# Side-chain swaps in a nanobody against an archaeal DUF371 protein

The target was a DUF371 domain-containing protein from Archaea, possibly a single domain of it: MEITIVGTGHKNINATHKTTLEITKEPYLTPTGDCIVGINIDKSMVDFSEEIREKIRSSDKIIVEIIVGDLKETIVGKGHKDLILNHPTDIVIRKSNFICPRTLIINADKSANDLNREIVERLKKGENLIFKIIIL

The binder began as this nanobody: QVQLAESGGGLVQPGGSLRLSCSASGGTDGIRRMGWYRQAPGKQRELVASISLIGKGRTNYADSVKGRFTISRDNVEKRVYLEMNNLKPEDTAVYYCNAVKGPDDYWGQGTQVTVSS

Co-folded model of the target and the binder:
């Protein structure tokens, strides 16, 4: 089962946050948004079916692929039964086990700071981002 | 650390109105969104309304409150208001102010809204 979300880069993407990675529908980004790696996303967790939400909640392994042009970063994390998965604008990957309405997955192996710097440089030039969620 | 203070909850009859207020203090630089969630007994906390503090103030509303509730902001004071009109018994819940700063969410203590005859 696979969900594909499309967003854009922005000149203020720094991707330096050590424990989280975020994409958002918001069209603006200031330099203090150091977890955000994509803006203007075309859909968020509010757009998930309940079947998708339940599969995420029950999965011990969820793969997120971040694709910019021919470059790809792979992030692996877990679902959790308490994930809400209906936030209208934000999607957050967390290395920790912290759950809030914006959390997609927890115990992720990578955060914004771990992204390939070449991907980050392309995002800073405004290239499109594909955010792919693969539920095993 | 951001601290949120809510006010304006109470008991009201169906069809009535309430206005909730929330103020943020304690390190408010970088707050990019504020809003209101609610939680009824036995239910999950759900988004009611949010407003961006960046740009033109994009709003989001739960379908169940569209046309009845209006969120507004004072971006300078880091304050938001929820005007709640035509209240219904199903609006009964604890209403929580929320602020998003970077990756973090901050929450108020909650204020009870009860809509009952």

Residues are numbered sequentially along each chain, without an antibody numbering scheme. Every structure and outcome here was computed, and none was measured in the laboratory.

The site combined strands and loops. It offered three acidic residues, Glu22, Glu26 and Asp90, the basic Arg102, and the ring surfaces of Tyr28, Pro88 and Pro101.

In the starting model, the binder's CDR1 loop faced the acids. Its Arg32 formed salt bridges with Glu22 and Asp90, while its Arg33 paired with Glu26 and Asp90 and hydrogen-bonded to target Thr89. In CDR2, Ile54 lay against target Tyr28, and Arg58 hydrogen-bonded to the backbone of target Lys25. In CDR3, Pro103 nestled against target His17, Thr20 and Cys35, and Asp105 paired with target Arg102. The framework residues Tyr37, Leu47 and Trp107 covered the two target prolines.

Each candidate was made from, and compared with, the best design up to that point, called the working design.

## S52K, R58Y, V100F and D105N

The first candidate combined S52K, R58Y, V100F and D105N, and was a far poorer predicted binder. It could not be placed reliably on the target. The swaps removed the arginine that had reached target Lys25 and the charge that had paired with target Arg102. Either might have mattered, but their effects could not be separated.

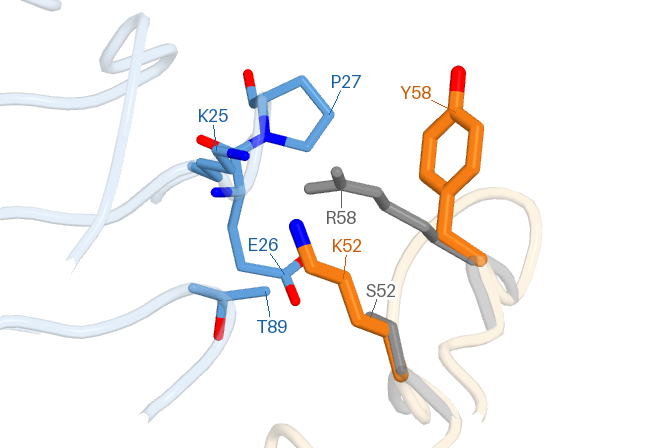
R58Y and S52K overlaid on the earlier pose near target Lys25, Glu26 and Thr89, with old side chains gray, new ones orange and target residues blue. These views use one predicted model apiece and draw its polar contacts as dashes; the discussion ignores those that don't recur across predictions.

## S52R

With S52R alone, computed binding went down. Binder Ser52 had only grazed target Glu26, and an arginine might have been expected to form a salt bridge there. Instead, no dependable pose emerged, suggesting that the long side chain did not fit despite its complementary charge.

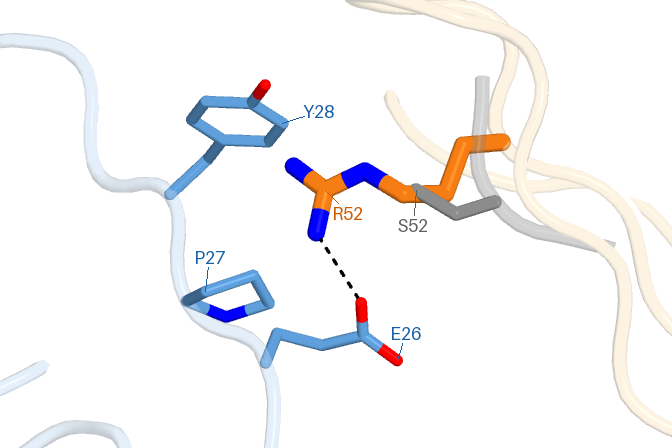
S52R beside target Glu26, Pro27 and Tyr28.

## S52A and G102D

Pairing S52A with G102D improved the modelled interface. Binder Ala52 stayed at the edge of target Glu26, much like the serine. Binder Asp102 turned glycine's faint contacts into packing against target Cys35 and a salt bridge with target Arg102, though it also approached the like charges of Glu22 and Asp90. The new contacts plausibly outweighed that repulsion, but neither swap was tested alone. This candidate became the working design.

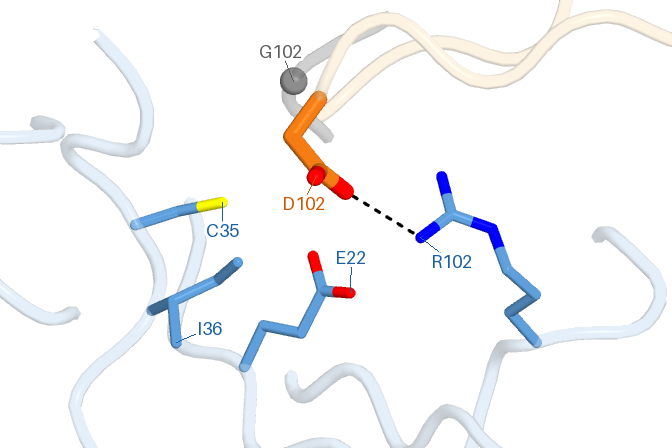
G102D among target Glu22, Cys35, Ile36 and Arg102.

## R33Y and D102Y

Introducing R33Y and D102Y lowered predicted affinity. Both tyrosines hydrogen-bonded to target Asp90, and binder Tyr102 spread across target Glu22, Cys35, Ile36 and Arg102. However, the salt bridges from both positions disappeared. Broader packing apparently did not make up for lost charge pairing on this polar surface.

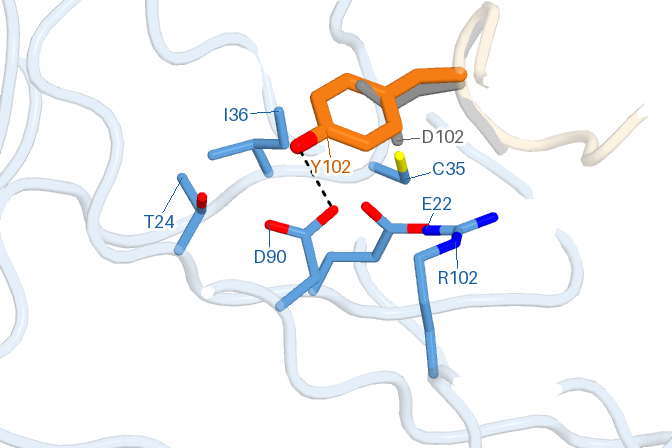
D102Y with target Glu22, Cys35, Ile36, Asp90 and Arg102.

## G30S, A52S, I54L and K56G

Together, G30S, A52S, I54L and K56G gave a predicted gain. Binder Leu54 kept the packing against target Tyr28, which the restored Ser52 now brushed, while Ser30 remained peripheral. Where binder Lys56 had scarcely met Tyr28, Gly56 made a backbone hydrogen bond to it, perhaps because glycine let the loop bend more freely. Binder Arg32 also gained a salt bridge with target Glu26. No single swap could be credited, and all four were carried forward.

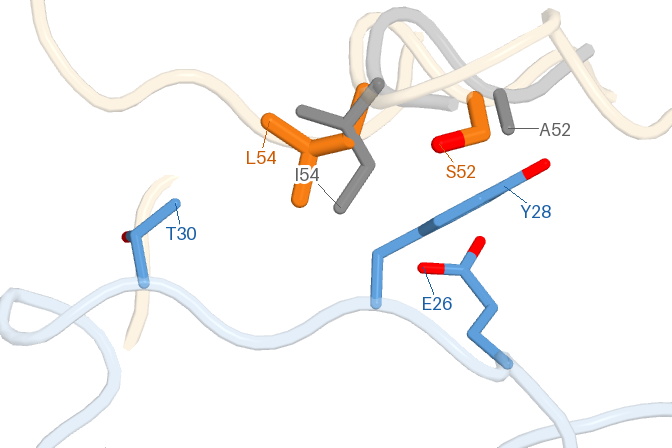
I54L and A52S near target Glu26, Tyr28 and Thr30.

## R33K, L54N, R58G and D105Y

The modelled interface deteriorated sharply with R33K, L54N, R58G and D105Y. Binder Lys33 still reached target Glu26 and Thr89, but not Asp90. Neither Asn54 nor Gly58 kept a stable contact, and Gly56 lost its hydrogen bond. Binder Tyr105 rested on target Cys100, Pro101 and Arg102 at the price of a salt bridge. A loosened CDR2 and fewer charge pairs probably both contributed.

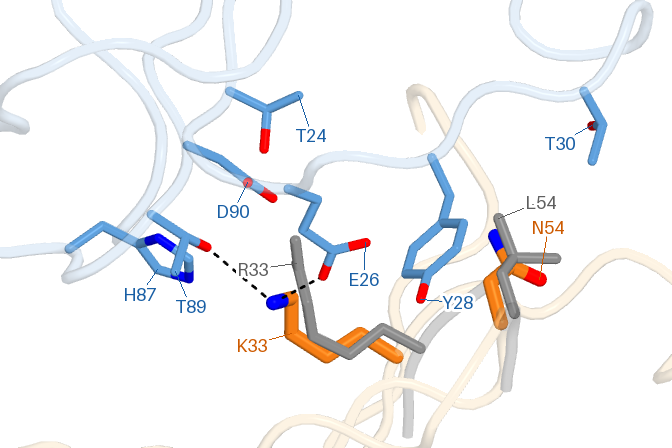
R33K and L54N with target Glu26, Tyr28, Thr89 and Asp90.

## R33A and R58G

After R33A and R58G, predicted affinity was about the same. Both shortened residues lost their hold on the target, while binder Ser52 gained a hydrogen bond to target Glu26 and binder Asn60 settled against target Pro88. These shifts may have compensated. Although well connected, the two arginines thus appeared dispensable. The working design was kept.

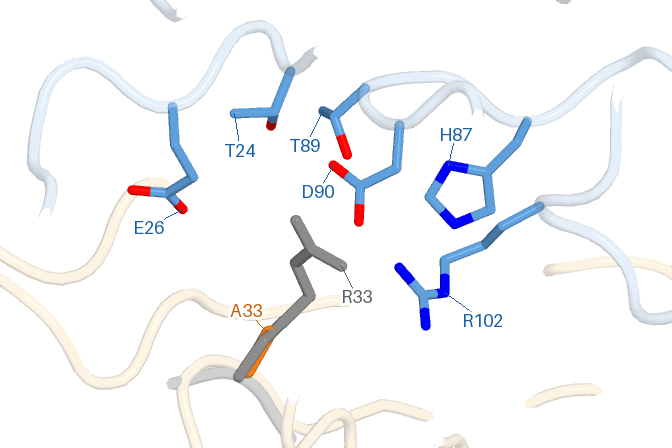
R33A near target Glu26, Thr89 and Asp90.

## S52D

The single swap S52D made a poorer predicted binder. It placed a negative charge next to target Glu26, and the binder's Leu54, Gly56 and Arg58 lost their contacts with target Tyr28 and Lys25. Repulsion, added bulk or both may have displaced CDR2.

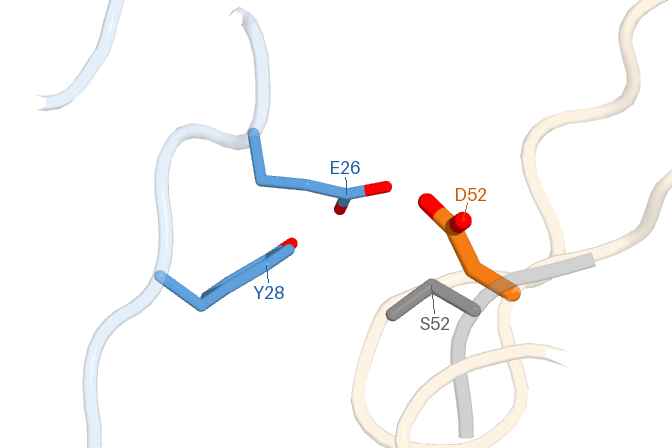
S52D beside target Glu26 and Tyr28.

## S30Y, R32N, R33Y and L54F

Computed binding fell steeply with S30Y, R32N, R33Y and L54F, and the binder's placement became uncertain. Both CDR1 arginines that had faced the target's acids were gone. Since losing Arg33 had been tolerated once, losing Arg32 was a reasonable suspect, although three new aromatic rings could also have crowded the interface.

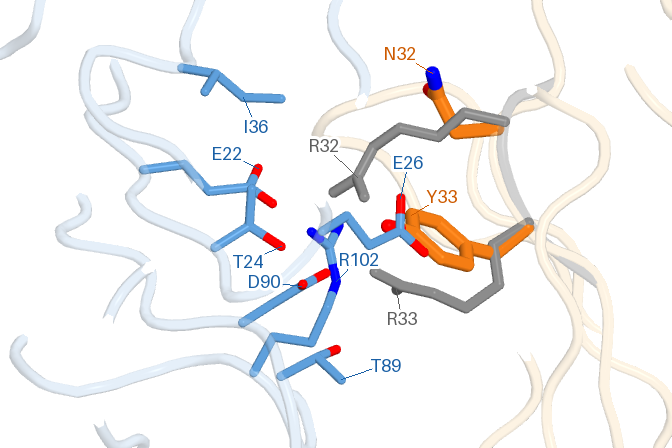
R32N and R33Y overlaid on the earlier pose near target Glu22, Glu26 and Asp90.

## R33F, V100E, D102R and D104L

The combination of R33F, V100E, D102R and D104L produced a large predicted loss. There was no trustworthy pose from which to read new contacts. One possible cause was the charge reversal at binder position 102, where aspartate had paired with the target's Arg102.

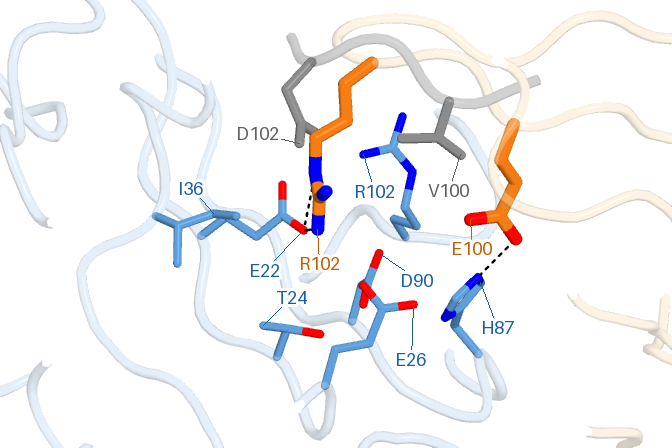
D102R and V100E with target Glu22, Asp90 and Arg102.

## R33Y, S52E, R58K and D102P

A candidate carrying R33Y, S52E, R58K and D102P had much lower predicted affinity. It found no convincing position on the target. Judging from the earlier contacts, binder Glu52 would have faced the like charge of target Glu26, while proline could not have replaced the salt bridge to target Arg102.

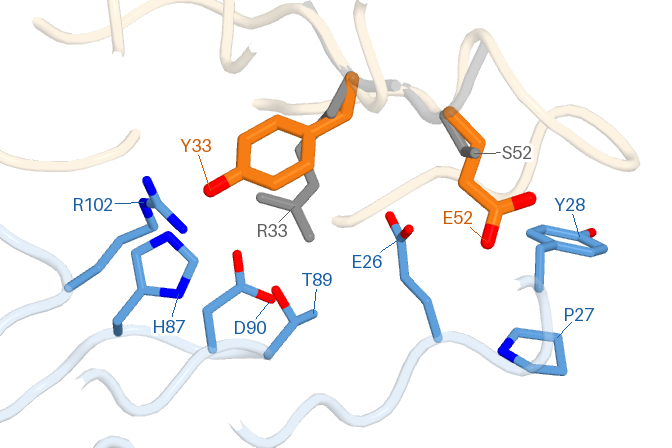
R33Y and S52E overlaid on the earlier pose near target Glu26, Tyr28 and Asp90.

## S30G, R33M, S52K and L54V

With S30G, R33M, S52K and L54V, the nanobody was a much poorer predicted binder. Its pose was too uncertain for contacts to explain why. Like the earlier candidates with a long basic residue at binder position 52, it showed no benefit from the nearby target Glu26.

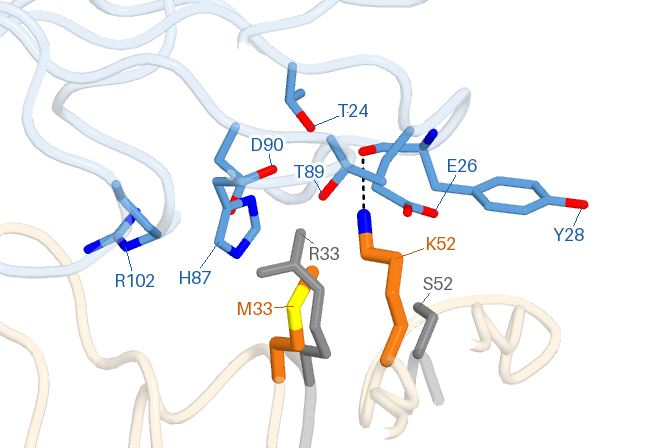
R33M and S52K with target Glu26, Tyr28, Thr89 and Asp90.

## S52Y and D102E

Computed binding dropped a long way with S52Y and D102E. Binder Tyr52 lay against target Glu26 and Tyr28. Binder Glu102 preserved the salt bridge to target Arg102 but sat near the acids Glu22 and Asp90. Elsewhere, the binder's Arg32 lost its pairing with Glu26, and its Arg33 and Gly56 lost hydrogen bonds. The larger side chains seemed to disturb their neighbours.

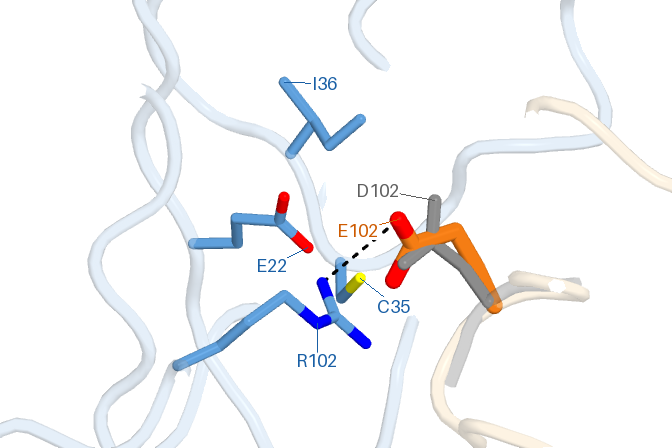
D102E among target Glu22, Cys35, Ile36 and Arg102.

## S52Y

On its own, S52Y gave a predicted loss. The ring pressed against target Glu26 and Tyr28, and the residue hydrogen-bonded to the Tyr28 backbone, but binder Leu54 and Gly56 lost their grip on Tyr28. New contacts apparently came at the expense of better ones. The loss was milder than with the preceding pair, implying that D102E had added a cost there.

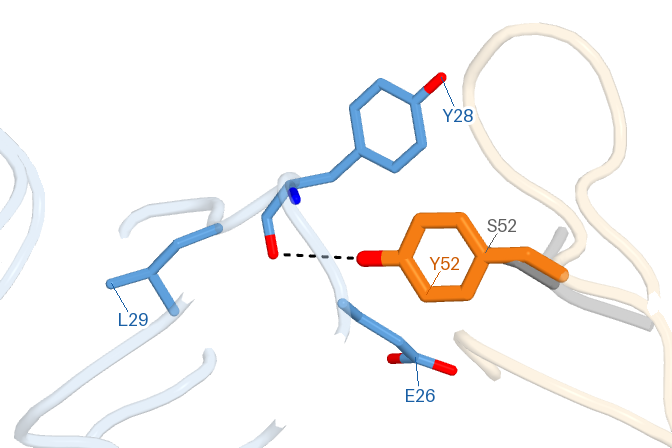
S52Y beside target Glu26, Tyr28 and Leu29.

## V100I

Predicted affinity rose with V100I. Binder Val100 had hardly reached target Arg102, whereas isoleucine, one carbon larger, packed against it. Arginine has a hydrocarbon stem, which may explain why a nonpolar neighbour suited it. Binder Arg32 gained packing on target Glu26, Ser52 hydrogen-bonded to that acid, and Asn60 met target Pro88. In exchange, binder Arg33 let go of target Thr89 and Asp90, and Tyr37 lost its hydrogen bond to target His87. The swap joined the working design.

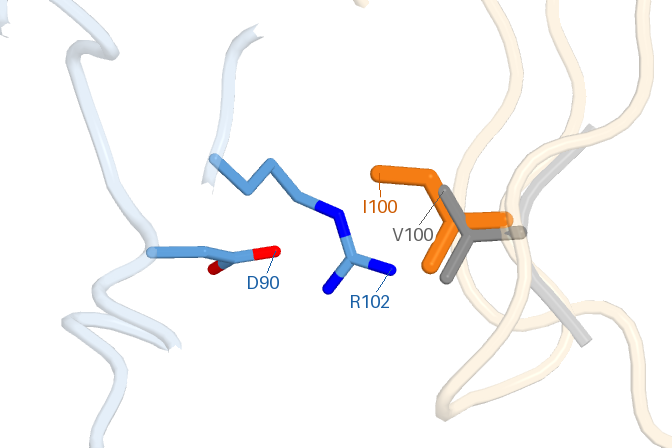
V100I near target Asp90 and Arg102.

## P103Y

The P103Y swap caused the modelled interface to deteriorate severely. Binder Pro103 had fitted against target His17 and Thr20, with its backbone hydrogen-bonded to target Arg102. The tyrosine variant had no reliable pose. Proline's compact shape, its restraint on the CDR3 backbone, or both were probably needed.

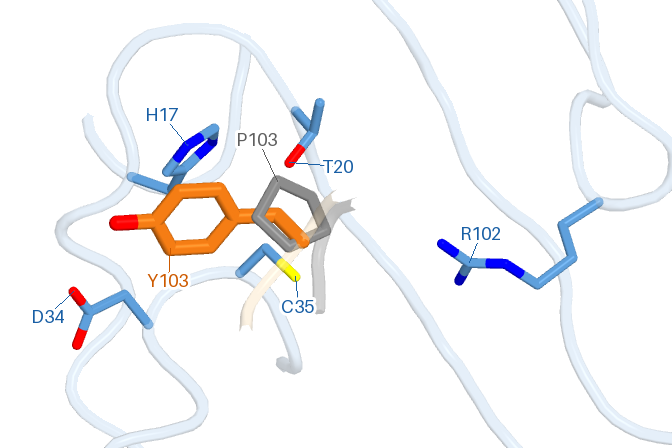
P103Y with target His17, Thr20, Cys35 and Arg102.

## G55D

With G55D, computed binding went down greatly. Binder Asp55 leaned on target Tyr28, which glycine had only skimmed, and binder Tyr37 regained its bond to target His87. Meanwhile, target Glu26 lost its packing with binder Arg32 and its hydrogen bond with Ser52. These modest changes did not explain so large a loss, though backbone strain or the added charge might have contributed.

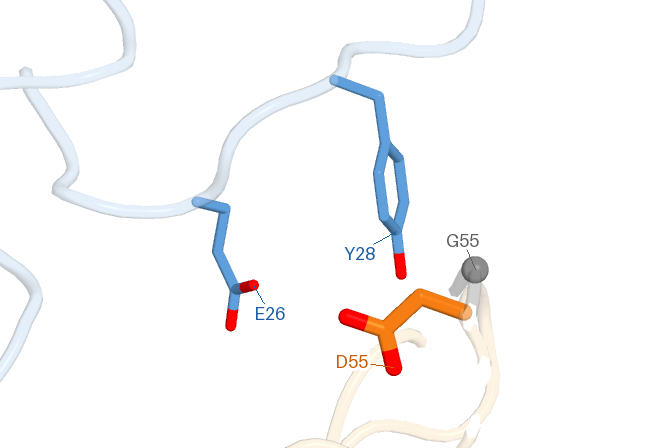
G55D beside target Glu26 and Tyr28.

## The final design

The best design overall was the V100I candidate: QVQLAESGGGLVQPGGSLRLSCSASGGTDSIRRMGWYRQAPGKQRELVASISLLGGGRTNYADSVKGRFTISRDNVEKRVYLEMNNLKPEDTAVYYCNAIKDPDDYWGQGTQVTVSS

It differed from the start by G30S, I54L, K56G, V100I and G102D, with position 52 back at serine. It was a far better predicted binder than the starting nanobody, although confidence in its modelled interface was only moderate.

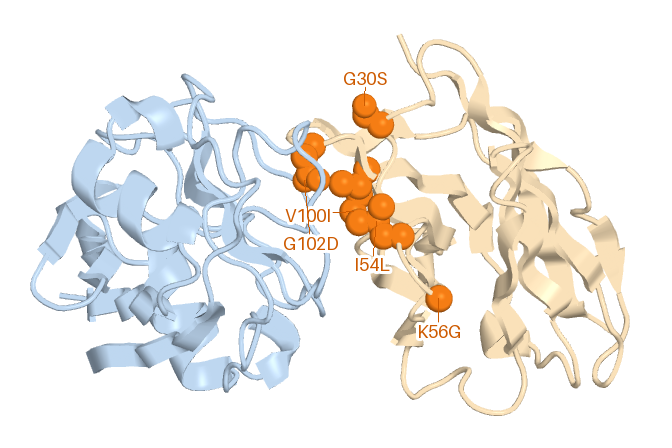
The final complex, with the target pale blue, the binder pale orange and side chains that differ from the start as orange spheres.

## What this target wants from a binder

The predictions favored a CDR3 that surrounded target Arg102, with short acidic side chains at binder positions 102 and 105, isoleucine at 100 and proline at 103. They also favored a positive charge facing target Glu22, Glu26 and Asp90. Binder Arg32 reached all three, although it was never swapped alone, whereas Arg33 and Arg58 could be trimmed together without an evident predicted cost.

Around target Glu26 and Tyr28, the favored CDR2 had a small serine or alanine at 52, an aliphatic residue such as leucine at 54, and glycines at 55 and 56. The framework's Tyr37, Leu47, Asn60 and Trp107 covered target Pro88 and Pro101, but alternatives there went untested.

The predictions argued against bulk or charge at binder position 52, aspartate at 55 and tyrosine at 103. Every candidate that replaced binder Asp102 or Asp105, or put an aromatic ring at 33, also fared worse, though always alongside other swaps. Overall, they favored small adjustments that preserved the main charge pairs over large side chains that merely added contact.